The target is a bacterial MerR family transcriptional regulator.

Target sequence: MKTIDLQAFLLDSRIERVVLERWIARRWVLSIDDDGQPVLTDADAARACFIRDLTRDFGVNDEGIDLVLHLVDQLHGLRRMLADVRVQLDTVSPGQRDSTG

Starting minibinder sequence: SSRQREVLEAILREKERLEEEFERFLAEIEARERSSSGSEARRLRALRARLESMINELKSAIRKVRAML

Structure prediction before any mutation:
């Protein structure tokens, strides 16, 4: 897990701290809380920027953000399942598995 | 709104792209199954069945997003 510099992130992304805290409270951004401060990974930061783009560039309201995040999470879940099937295919690979009898 | 529609259309394109990837992977499994026998063939058939179920789930999701447009 790689965490980010929160202050630098907020400055670079132009997301206000109070806005990010609101998104965390709504469970739109999941963060590890350590000593009362949010700790964000690279993935958490990317998700926050995605939500920023939805609100700022596309004018999506709160209900729309909930829907979009659900649809995207569903897409990510299916991608993870496909990756799992690929790993299983590698373990079934002919010749290498059957050589031990 | 038209901007919300743009977001949903982008999600739809990503799901359709993923469906294409699933179909290519299904074809790969089918090809390996043809060149296999015994326990390997049985395991490949199980993976094929699992992937077909995932494809059906993804097609259902695509229909739902299209219905929102």
């Amino acid at each position: 897990m790689k965490t980010i510099d929160l202050q630098a992130f907020l400055l670079d992304s132009r997301i206000e701290r109070v806005v990010l805290e609101r998104w965390i409270a709504r469970r739109w951004v999941l963060s590890i809380d350590d000593d009362g401060q949010p700790v964000l990974t690279d993935a958490d930061a990317a998700r926050a920027c995605f939500i920023r783009d939805l609100t700022r560039d596309f004018g999506v309201n709160d209900e729309g953000i909930d829907l979009v995040l659900h649809l995207v999470d569903q897409l990510h879940g299916l991608r993870r399942m496909l990756a799992d099937v690929r790993v299983q295919l590698d373990t079934v690979s002919p010749g290498q598995r059957d050589s031990t009898g | 709104s038209s901007r919300q529609r743009e977001v949903l259309e982008a999600i739809l394109r990503e799901k359709e792209r993923l469906e294409e990837e699933f179909e290519r992977f299904l074809a790969e499994i089918e090809a390996r199954e043809r060149s296999s026998s015994g326990s390997e063939a049985r395991r490949l058939r199980a993976l094929r069945a699992r992937l077909e179920s995932m494809i059906n789930e993804l097609k259902s999701a695509i229909r739902k997003v299209r219905a929102m447009l």

All structures and binding outcomes here are computed, not measured.

## Variant 1

Problem: Is changing the binder's Lys15 to Phe good or bad for predicted binding?

Solution: Good. On the binder's first helix, Lys15 hydrogen-bonds to the target's Gln74 and the backbone of its Leu71. Phe instead rests against target Leu71 and Leu75, while binder Glu57 picks up a bond to Gln74. A nonpolar ring probably suits these leucines better than a charged amine. This variant becomes the baseline.

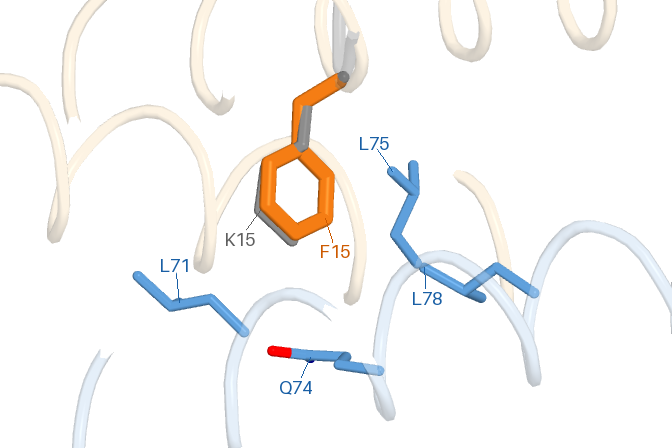
Lys15 to Phe near target Leu71, Gln74, Leu75 and Leu78, with the old side chain gray, the new one orange and target residues blue. Only one of the repeated predictions is pictured each time, with dashes for its possible hydrogen bonds; the discussion ignores those that don't recur across predictions.

## Variant 2

Problem: Binder Val7 to Phe: keep or toss?

Solution: Toss; predicted binding is far worse. Val7, on the first helix, sits against the target's Leu54, Phe58 and Val68. Phe retains these neighbors and reaches target Phe50, but binder Glu14 loses touch with target Leu75. The ring may be too bulky here, though the contacts alone do not explain so large a drop.

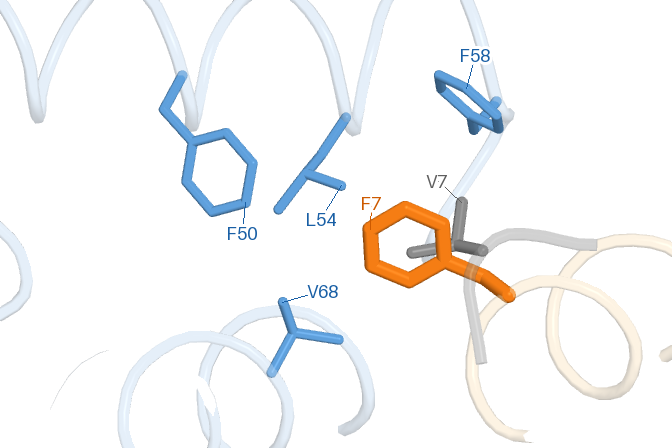
Val7 to Phe among target Phe50, Leu54, Phe58 and Val68.

## Variant 3

Problem: With Gln4 to Glu, Glu14 to Leu and Leu47 to Lys, is the binder predicted to be stronger or weaker than the baseline?

Solution: Much weaker, with no reliable bound structure. In the baseline, Gln4 touches target Val60, Glu14 forms a salt bridge with target Arg79, and Leu47, on the second helix, lies against target Gln88 and Leu89. Removing a charge pair and putting charges beside nonpolar residues could each hurt, but their effects cannot be separated.

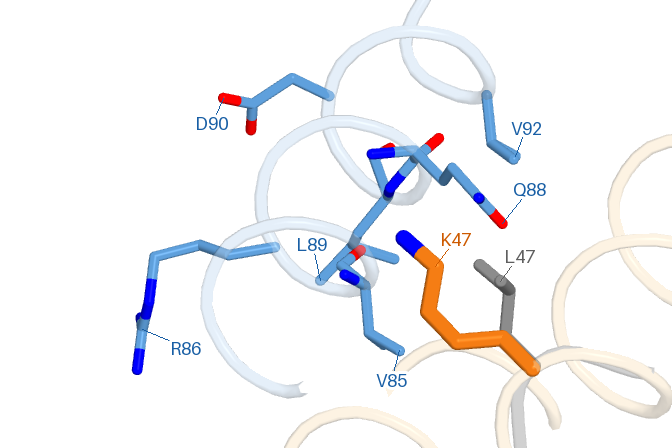
Leu47 to Lys, overlaid on the earlier design's pose, near target Val85, Gln88, Leu89 and Val92.

## Variant 4

Problem: After changing binder Leu18 to Asp and Phe25 to Leu, does predicted binding go down?

Solution: No, it goes up. Both sit on the first helix. Leu18 touches the target's Leu75, Leu78 and Arg79; Asp gives up the leucines and forms a salt bridge with Arg79. Phe25 spans target Leu82, Val85, Arg86 and Leu89, whereas Leu reaches only Leu82. The charge pair may outweigh the lost packing, but neither change is tested alone. Both enter the baseline.

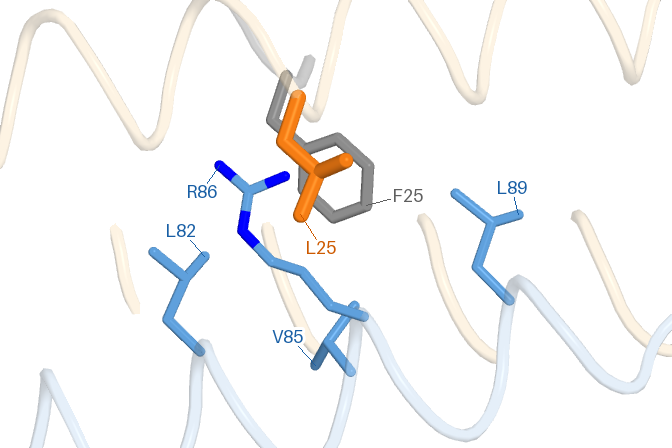
Phe25 to Leu beside target Leu82, Val85, Arg86 and Leu89.

## Variant 5

Problem: Consider binder Glu40 to Gln with Arg43 to Gln. Does the pair raise, lower or preserve predicted binding?

Solution: It preserves it. These second-helix residues face a target loop, where Glu40 contacts Val92 through Gly95, and Arg43 touches Val92 and hydrogen-bonds to neighboring Thr91. Both glutamines keep only Val92, suggesting that the hydrogen bonds at this edge contribute little. The baseline stays.

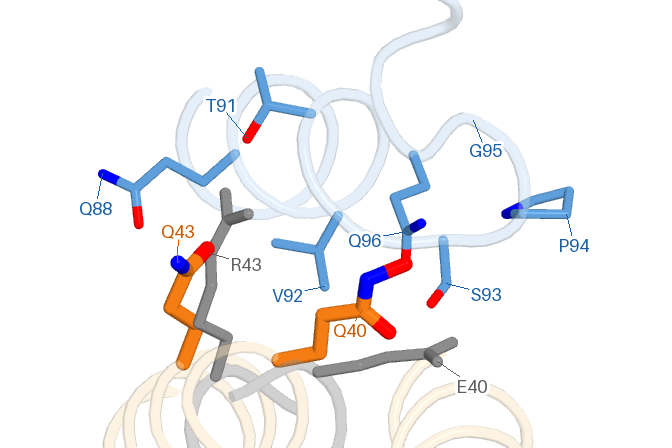
Glu40 to Gln and Arg43 to Gln along target Thr91 through Gln96.

## Variant 6

Problem: Does changing binder Ser53 to Ala damage the predicted interface?

Solution: No, binding is expected to hold. Neither side chain makes lasting contact with the target from this second-helix position, so the missing hydroxyl probably goes unnoticed. The change is not adopted.

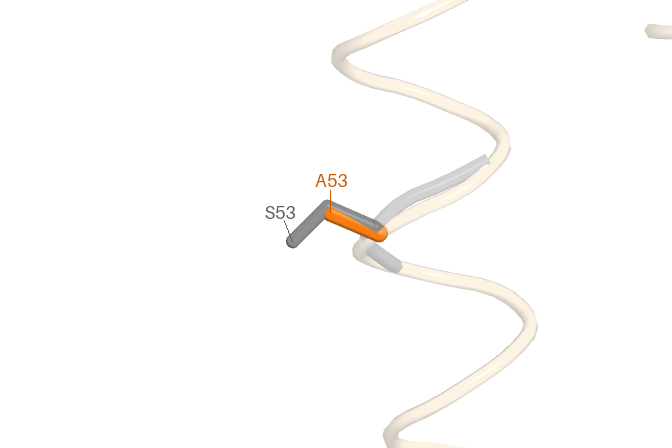
Ser53 to Ala, with no target residue near enough to draw.

## Variant 7

Problem: Good or bad for predicted binding: binder Arg43 to Ile?

Solution: Neither. Ile keeps the contact with target Val92 but cannot hydrogen-bond to target Thr91. Binder Glu28 and Arg32 gain contacts with target Leu89. Again the bonds to Thr91 look dispensable, and the baseline stands.

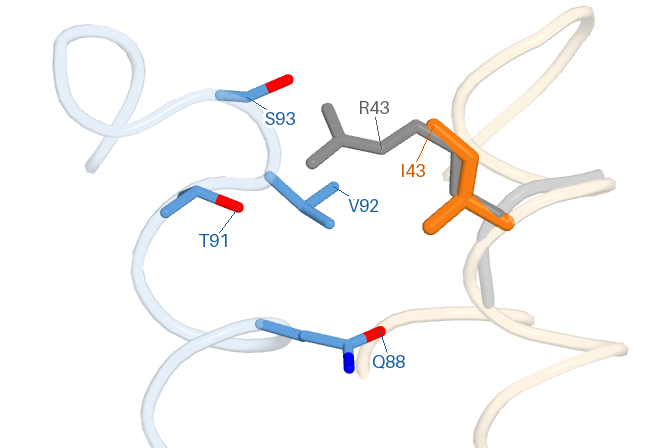
Arg43 to Ile near target Gln88, Thr91, Val92 and Ser93.

## Variant 8

Problem: Binder Glu40 to Lys with Ala61 to Asp: keep or toss?

Solution: Toss; predicted binding worsens. Of Glu40's partners in the target loop, Lys retains only Ser93. On the second helix, Ala61 just grazes target Gln74, and Asp hydrogen-bonds to it. Since Gln at position 40 sheds loop contacts harmlessly in variant 5, the cost may come from reversing that charge or from partly burying the Asp.

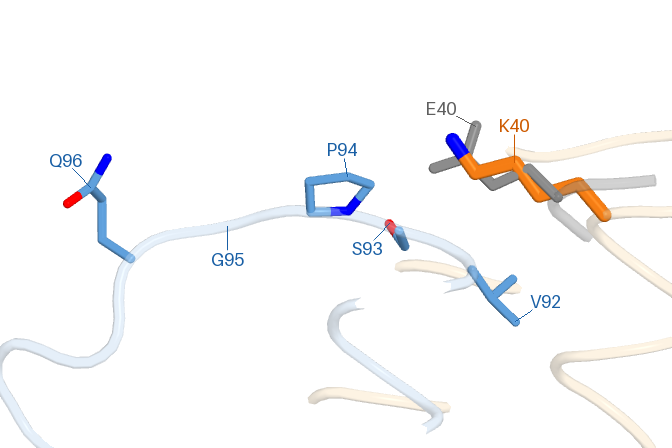
Glu40 to Lys beside target Val92 through Gln96.

## Variant 9

Problem: Do Leu47 to Gln, Arg50 to Phe and Met54 to Trp make a stronger or weaker binder than the baseline?

Solution: Far weaker by prediction, and no bound arrangement can be trusted. The original residues line the second helix: Leu47 meets target Gln88 and Leu89, Arg50 pairs with target Asp84, and Met54 nestles among target Leu78, Met81, Leu82 and Val85. Two large rings may crowd this surface while Gln weakens nonpolar packing, but no single cause is established.

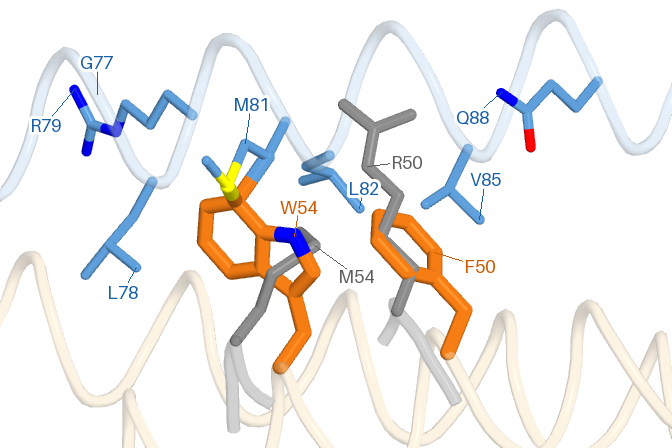
Met54 to Trp and Arg50 to Phe facing target Leu78, Met81, Leu82, Val85 and Gln88.

## Variant 10

Problem: After changing binder Asp18 to Gln and Arg50 to Leu, does predicted binding fall?

Solution: Yes, it falls. Gln18 touches target Leu75, Leu78 and Arg79 and bonds to the Leu75 backbone, but loses Asp's salt bridge to Arg79. Leu50 trades target Asp84 and Val85 for Met81, removing another bridge. The lost charge pairs might matter, though either substitution could be responsible. The baseline stays.

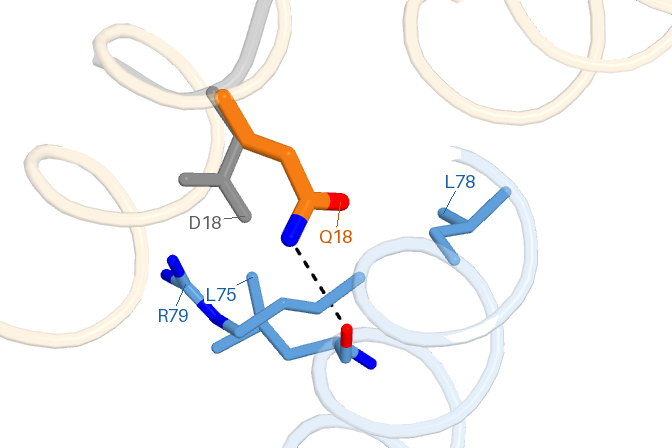
Asp18 to Gln near target Leu75, Leu78 and Arg79.

## Variant 11

Problem: Does binder Arg43 to Phe raise, lower or preserve predicted binding?

Solution: It preserves it. The ring lies against target Gln88 and Val92, giving up the hydrogen bonds to target Thr91. Arg, Gln, Ile and Phe all touch Val92 and fare alike, so this position seems permissive. Arg remains in the baseline.

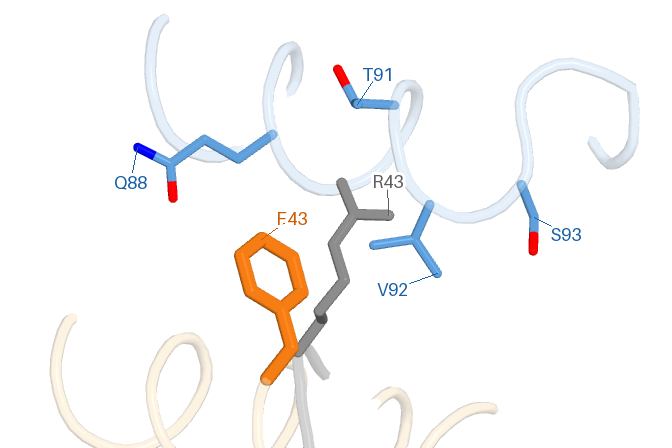
Arg43 to Phe beside target Gln88, Thr91, Val92 and Ser93.

## Variant 12

Problem: Do binder Asp18 to Glu, Leu25 to Gln and Leu47 to Met damage the predicted interface?

Solution: Yes, binding is expected to suffer. Glu18 keeps the bridge to target Arg79. Gln25 stays on target Leu82 and adds a hydrogen bond to target Arg86, while Met47 adds target Val92 to Leu47's partners. These contacts do not explain the decline, although a polar amide against Leu82 is one possible cost. All three are dropped.

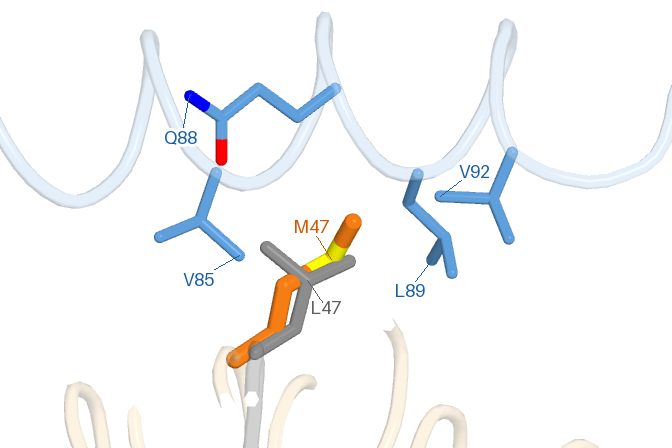
Leu47 to Met among target Val85, Gln88, Leu89 and Val92.

## Variant 13

Problem: Good or bad for predicted binding: binder Phe15 to Tyr, Leu25 to Phe and Ser37 to Gly?

Solution: Neither. Tyr15 keeps the packing on target Leu71 and Leu75 and adds hydrogen bonds to target Gln74 and the Leu71 backbone. Phe25 reaches beyond target Leu82 to regain Val85, Arg86 and Leu89. Position 37, in the binder's loop, has no persistent target contact either way. The extra contacts bring no net gain, so the baseline stays.

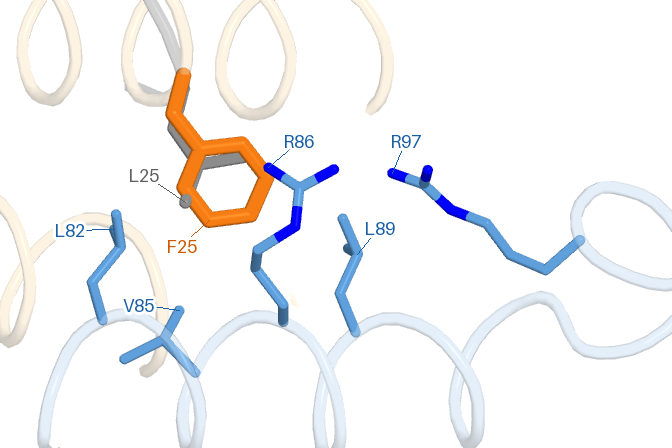
Leu25 to Phe near target Leu82, Val85, Arg86 and Leu89.

## Variant 14

Problem: Binder Arg3 to Gly, Gln4 to Leu and Ala46 to Gly: keep or toss?

Solution: Keep; predicted binding improves. At the start of the first helix, Gly3 loses Arg's hydrogen bond to the backbone of target Asp57 and most of its contact with target Phe58, which binder Glu6 now touches. Leu4 keeps Gln's contact with target Val60 and adds target Gly64. Position 46, on the second helix, stays clear of the target. Leucine plausibly suits this nonpolar patch, but the credit belongs to the group, and all three join the baseline.

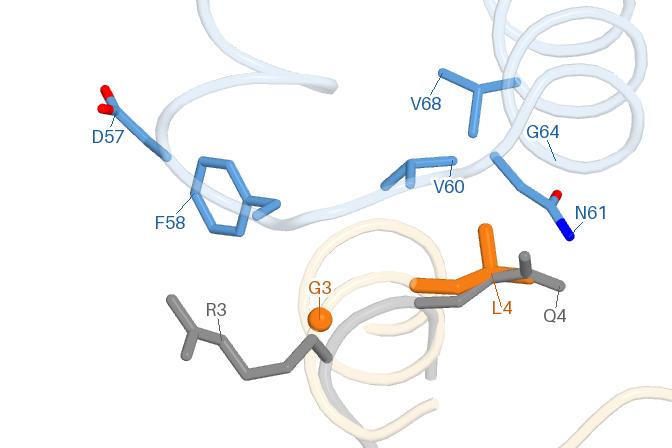
Gln4 to Leu and Arg3 to Gly near target Asp57, Phe58, Val60 and Gly64.

## Variant 15

Problem: With Asp18 to Leu, Met54 to Phe and Glu57 to Tyr, is the binder predicted to be stronger or weaker than the baseline?

Solution: Neither; it is about on par. Leu18 swaps the bridge to target Arg79 for packing against Arg79 and Leu78. Phe54 keeps target Met81 and Val85 but loses Leu82. On the second helix, Tyr57 matches Glu's contacts with target Gln74 and Leu78. Binder Arg50 also loses its bridge to target Asp84, so neither salt bridge appears essential, perhaps because packing compensates. The baseline stands.

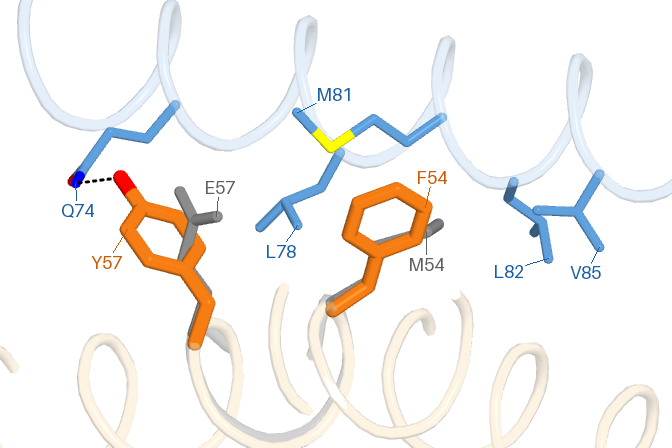
Met54 to Phe and Glu57 to Tyr facing target Gln74, Leu78, Met81, Leu82 and Val85.

## Variant 16

Problem: After changing binder Leu25 to Arg, Glu57 to Asp and Leu58 to Gln, does predicted binding go down?

Solution: Yes, it does. Arg25 still touches target Leu82 and Arg86, but now brings two positive charges together. The shorter Asp57 loses Glu's hydrogen bond to target Gln74 and hardly reaches target Leu78. Next door, Gln58 replaces a nonpolar contact on Leu78 with a polar side chain. Each is a plausible cost, and none is kept.

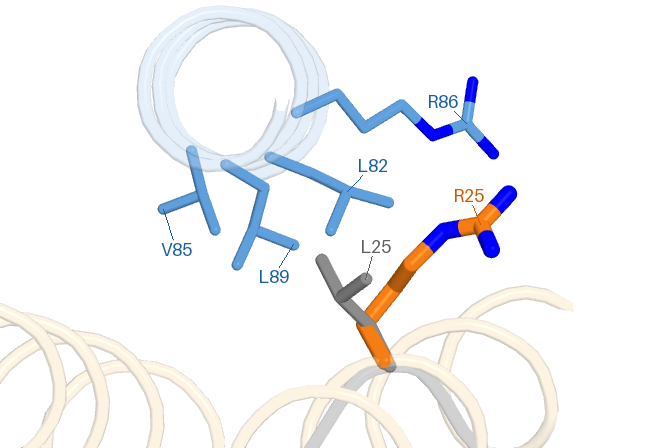
Leu25 to Arg beside target Leu82, Val85, Arg86 and Leu89.

## Variant 17

Problem: Consider binder Leu25 to Val, Glu40 to Ala and Ser53 to Gly. Do they raise, lower or preserve predicted binding?

Solution: They preserve it. Val25 lets go of target Arg86 but keeps Leu82. Ala40 only brushes target Val92, which Glu rests against, and position 53 remains out of contact. A small nonpolar residue seems sufficient at position 25. The baseline is unchanged.

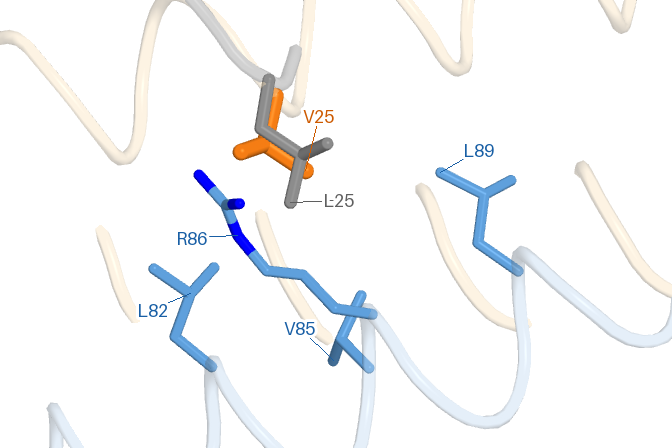
Leu25 to Val near target Leu82, Val85, Arg86 and Leu89.

## Variant 18

Problem: Does binder Met54 to Leu damage the predicted interface?

Solution: No, binding is expected to hold. Leu keeps target Met81 and exchanges target Leu82 and Val85 for Leu78, while binder Glu57 loses its bond to target Gln74. One midsized nonpolar side chain apparently substitutes for another. Met stays in the baseline.

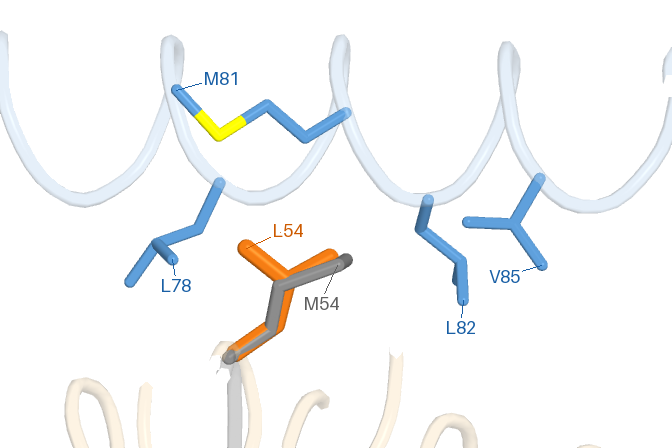
Met54 to Leu among target Leu78, Met81, Leu82 and Val85.

## Variant 19

Problem: Good or bad for predicted binding: binder Phe22 to Val, Met54 to Lys and Met68 to Glu?

Solution: Bad. On the first helix, Val22 keeps target Leu82 but loses Phe's contact with Leu78. Lys54 touches target Leu78 and Met81, just as Leu does in variant 18, but carries a charge. At the end of the second helix, Glu68 scarcely meets target Leu67, which Met covers. Thinner packing and charges on nonpolar surfaces probably explain the combined loss, and the baseline stays.

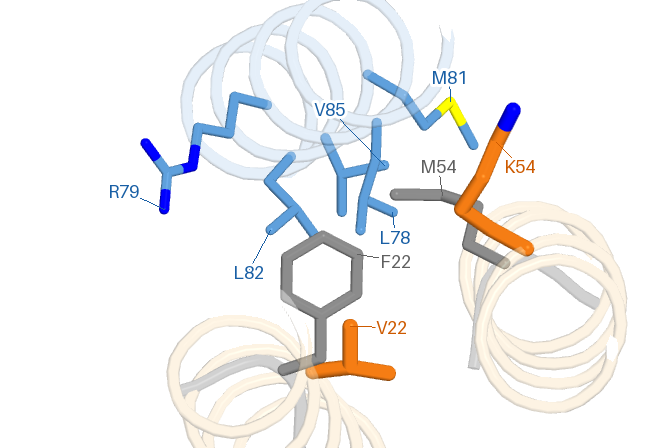
Met54 to Lys and Phe22 to Val near target Leu78, Met81, Leu82 and Val85.

## The best design

Variant 14 is the best overall, with a confidently modelled interface and far better predicted binding than the start. It carries Arg3 to Gly, Gln4 to Leu, Lys15 to Phe, Leu18 to Asp, Phe25 to Leu and Ala46 to Gly.

Final sequence: SSGLREVLEAILREFERDEEEFERLLAEIEARERSSSGSEARRLRGLRARLESMINELKSAIRKVRAML

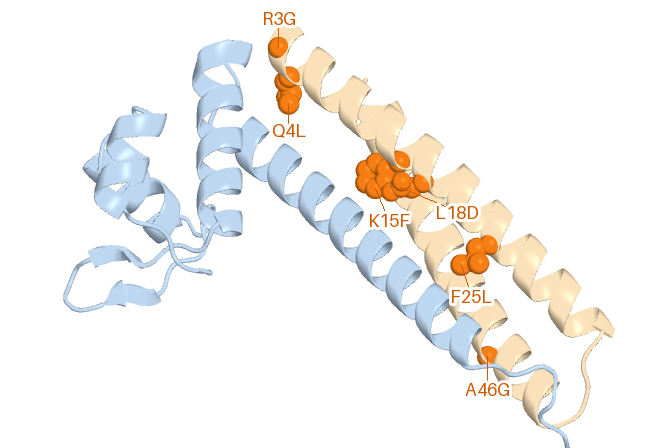
The final complex, with the target pale blue, the binder pale orange and side chains that differ from the start as orange spheres.

## What this target wants

The predictions favor two helices covering the target's long nonpolar surface, from Leu54 and Phe58 through Leu71, Leu75, Leu78 and Leu82 to Leu89. On the binder, they favor small Val at 7 and an aromatic ring at 15, the two preferences backed by single changes. Position 25 accepts Val, Leu or Phe, and position 54 accepts Met, Leu or Phe. Leu4, Ile11, Phe22, Leu47, Leu58 and Met68 supply further packing, though their individual contributions are untested.

Charge fits best where it has a partner: binder Glu14 and Asp18 with target Arg79, Glu21 with target Arg86, and Arg50 with target Asp84. The bridges from 18 and 50 appear replaceable. Binder positions 43 and 53 are forgiving, and 40 tolerates Gln or Ala.

The predictions argue most directly against Phe at binder position 7. On evidence from grouped changes, they also discourage polar or charged residues at 25, 47, 54, 58 and 68, and large rings at 50 and 54 together. Extra contacts alone do not ensure better predicted binding.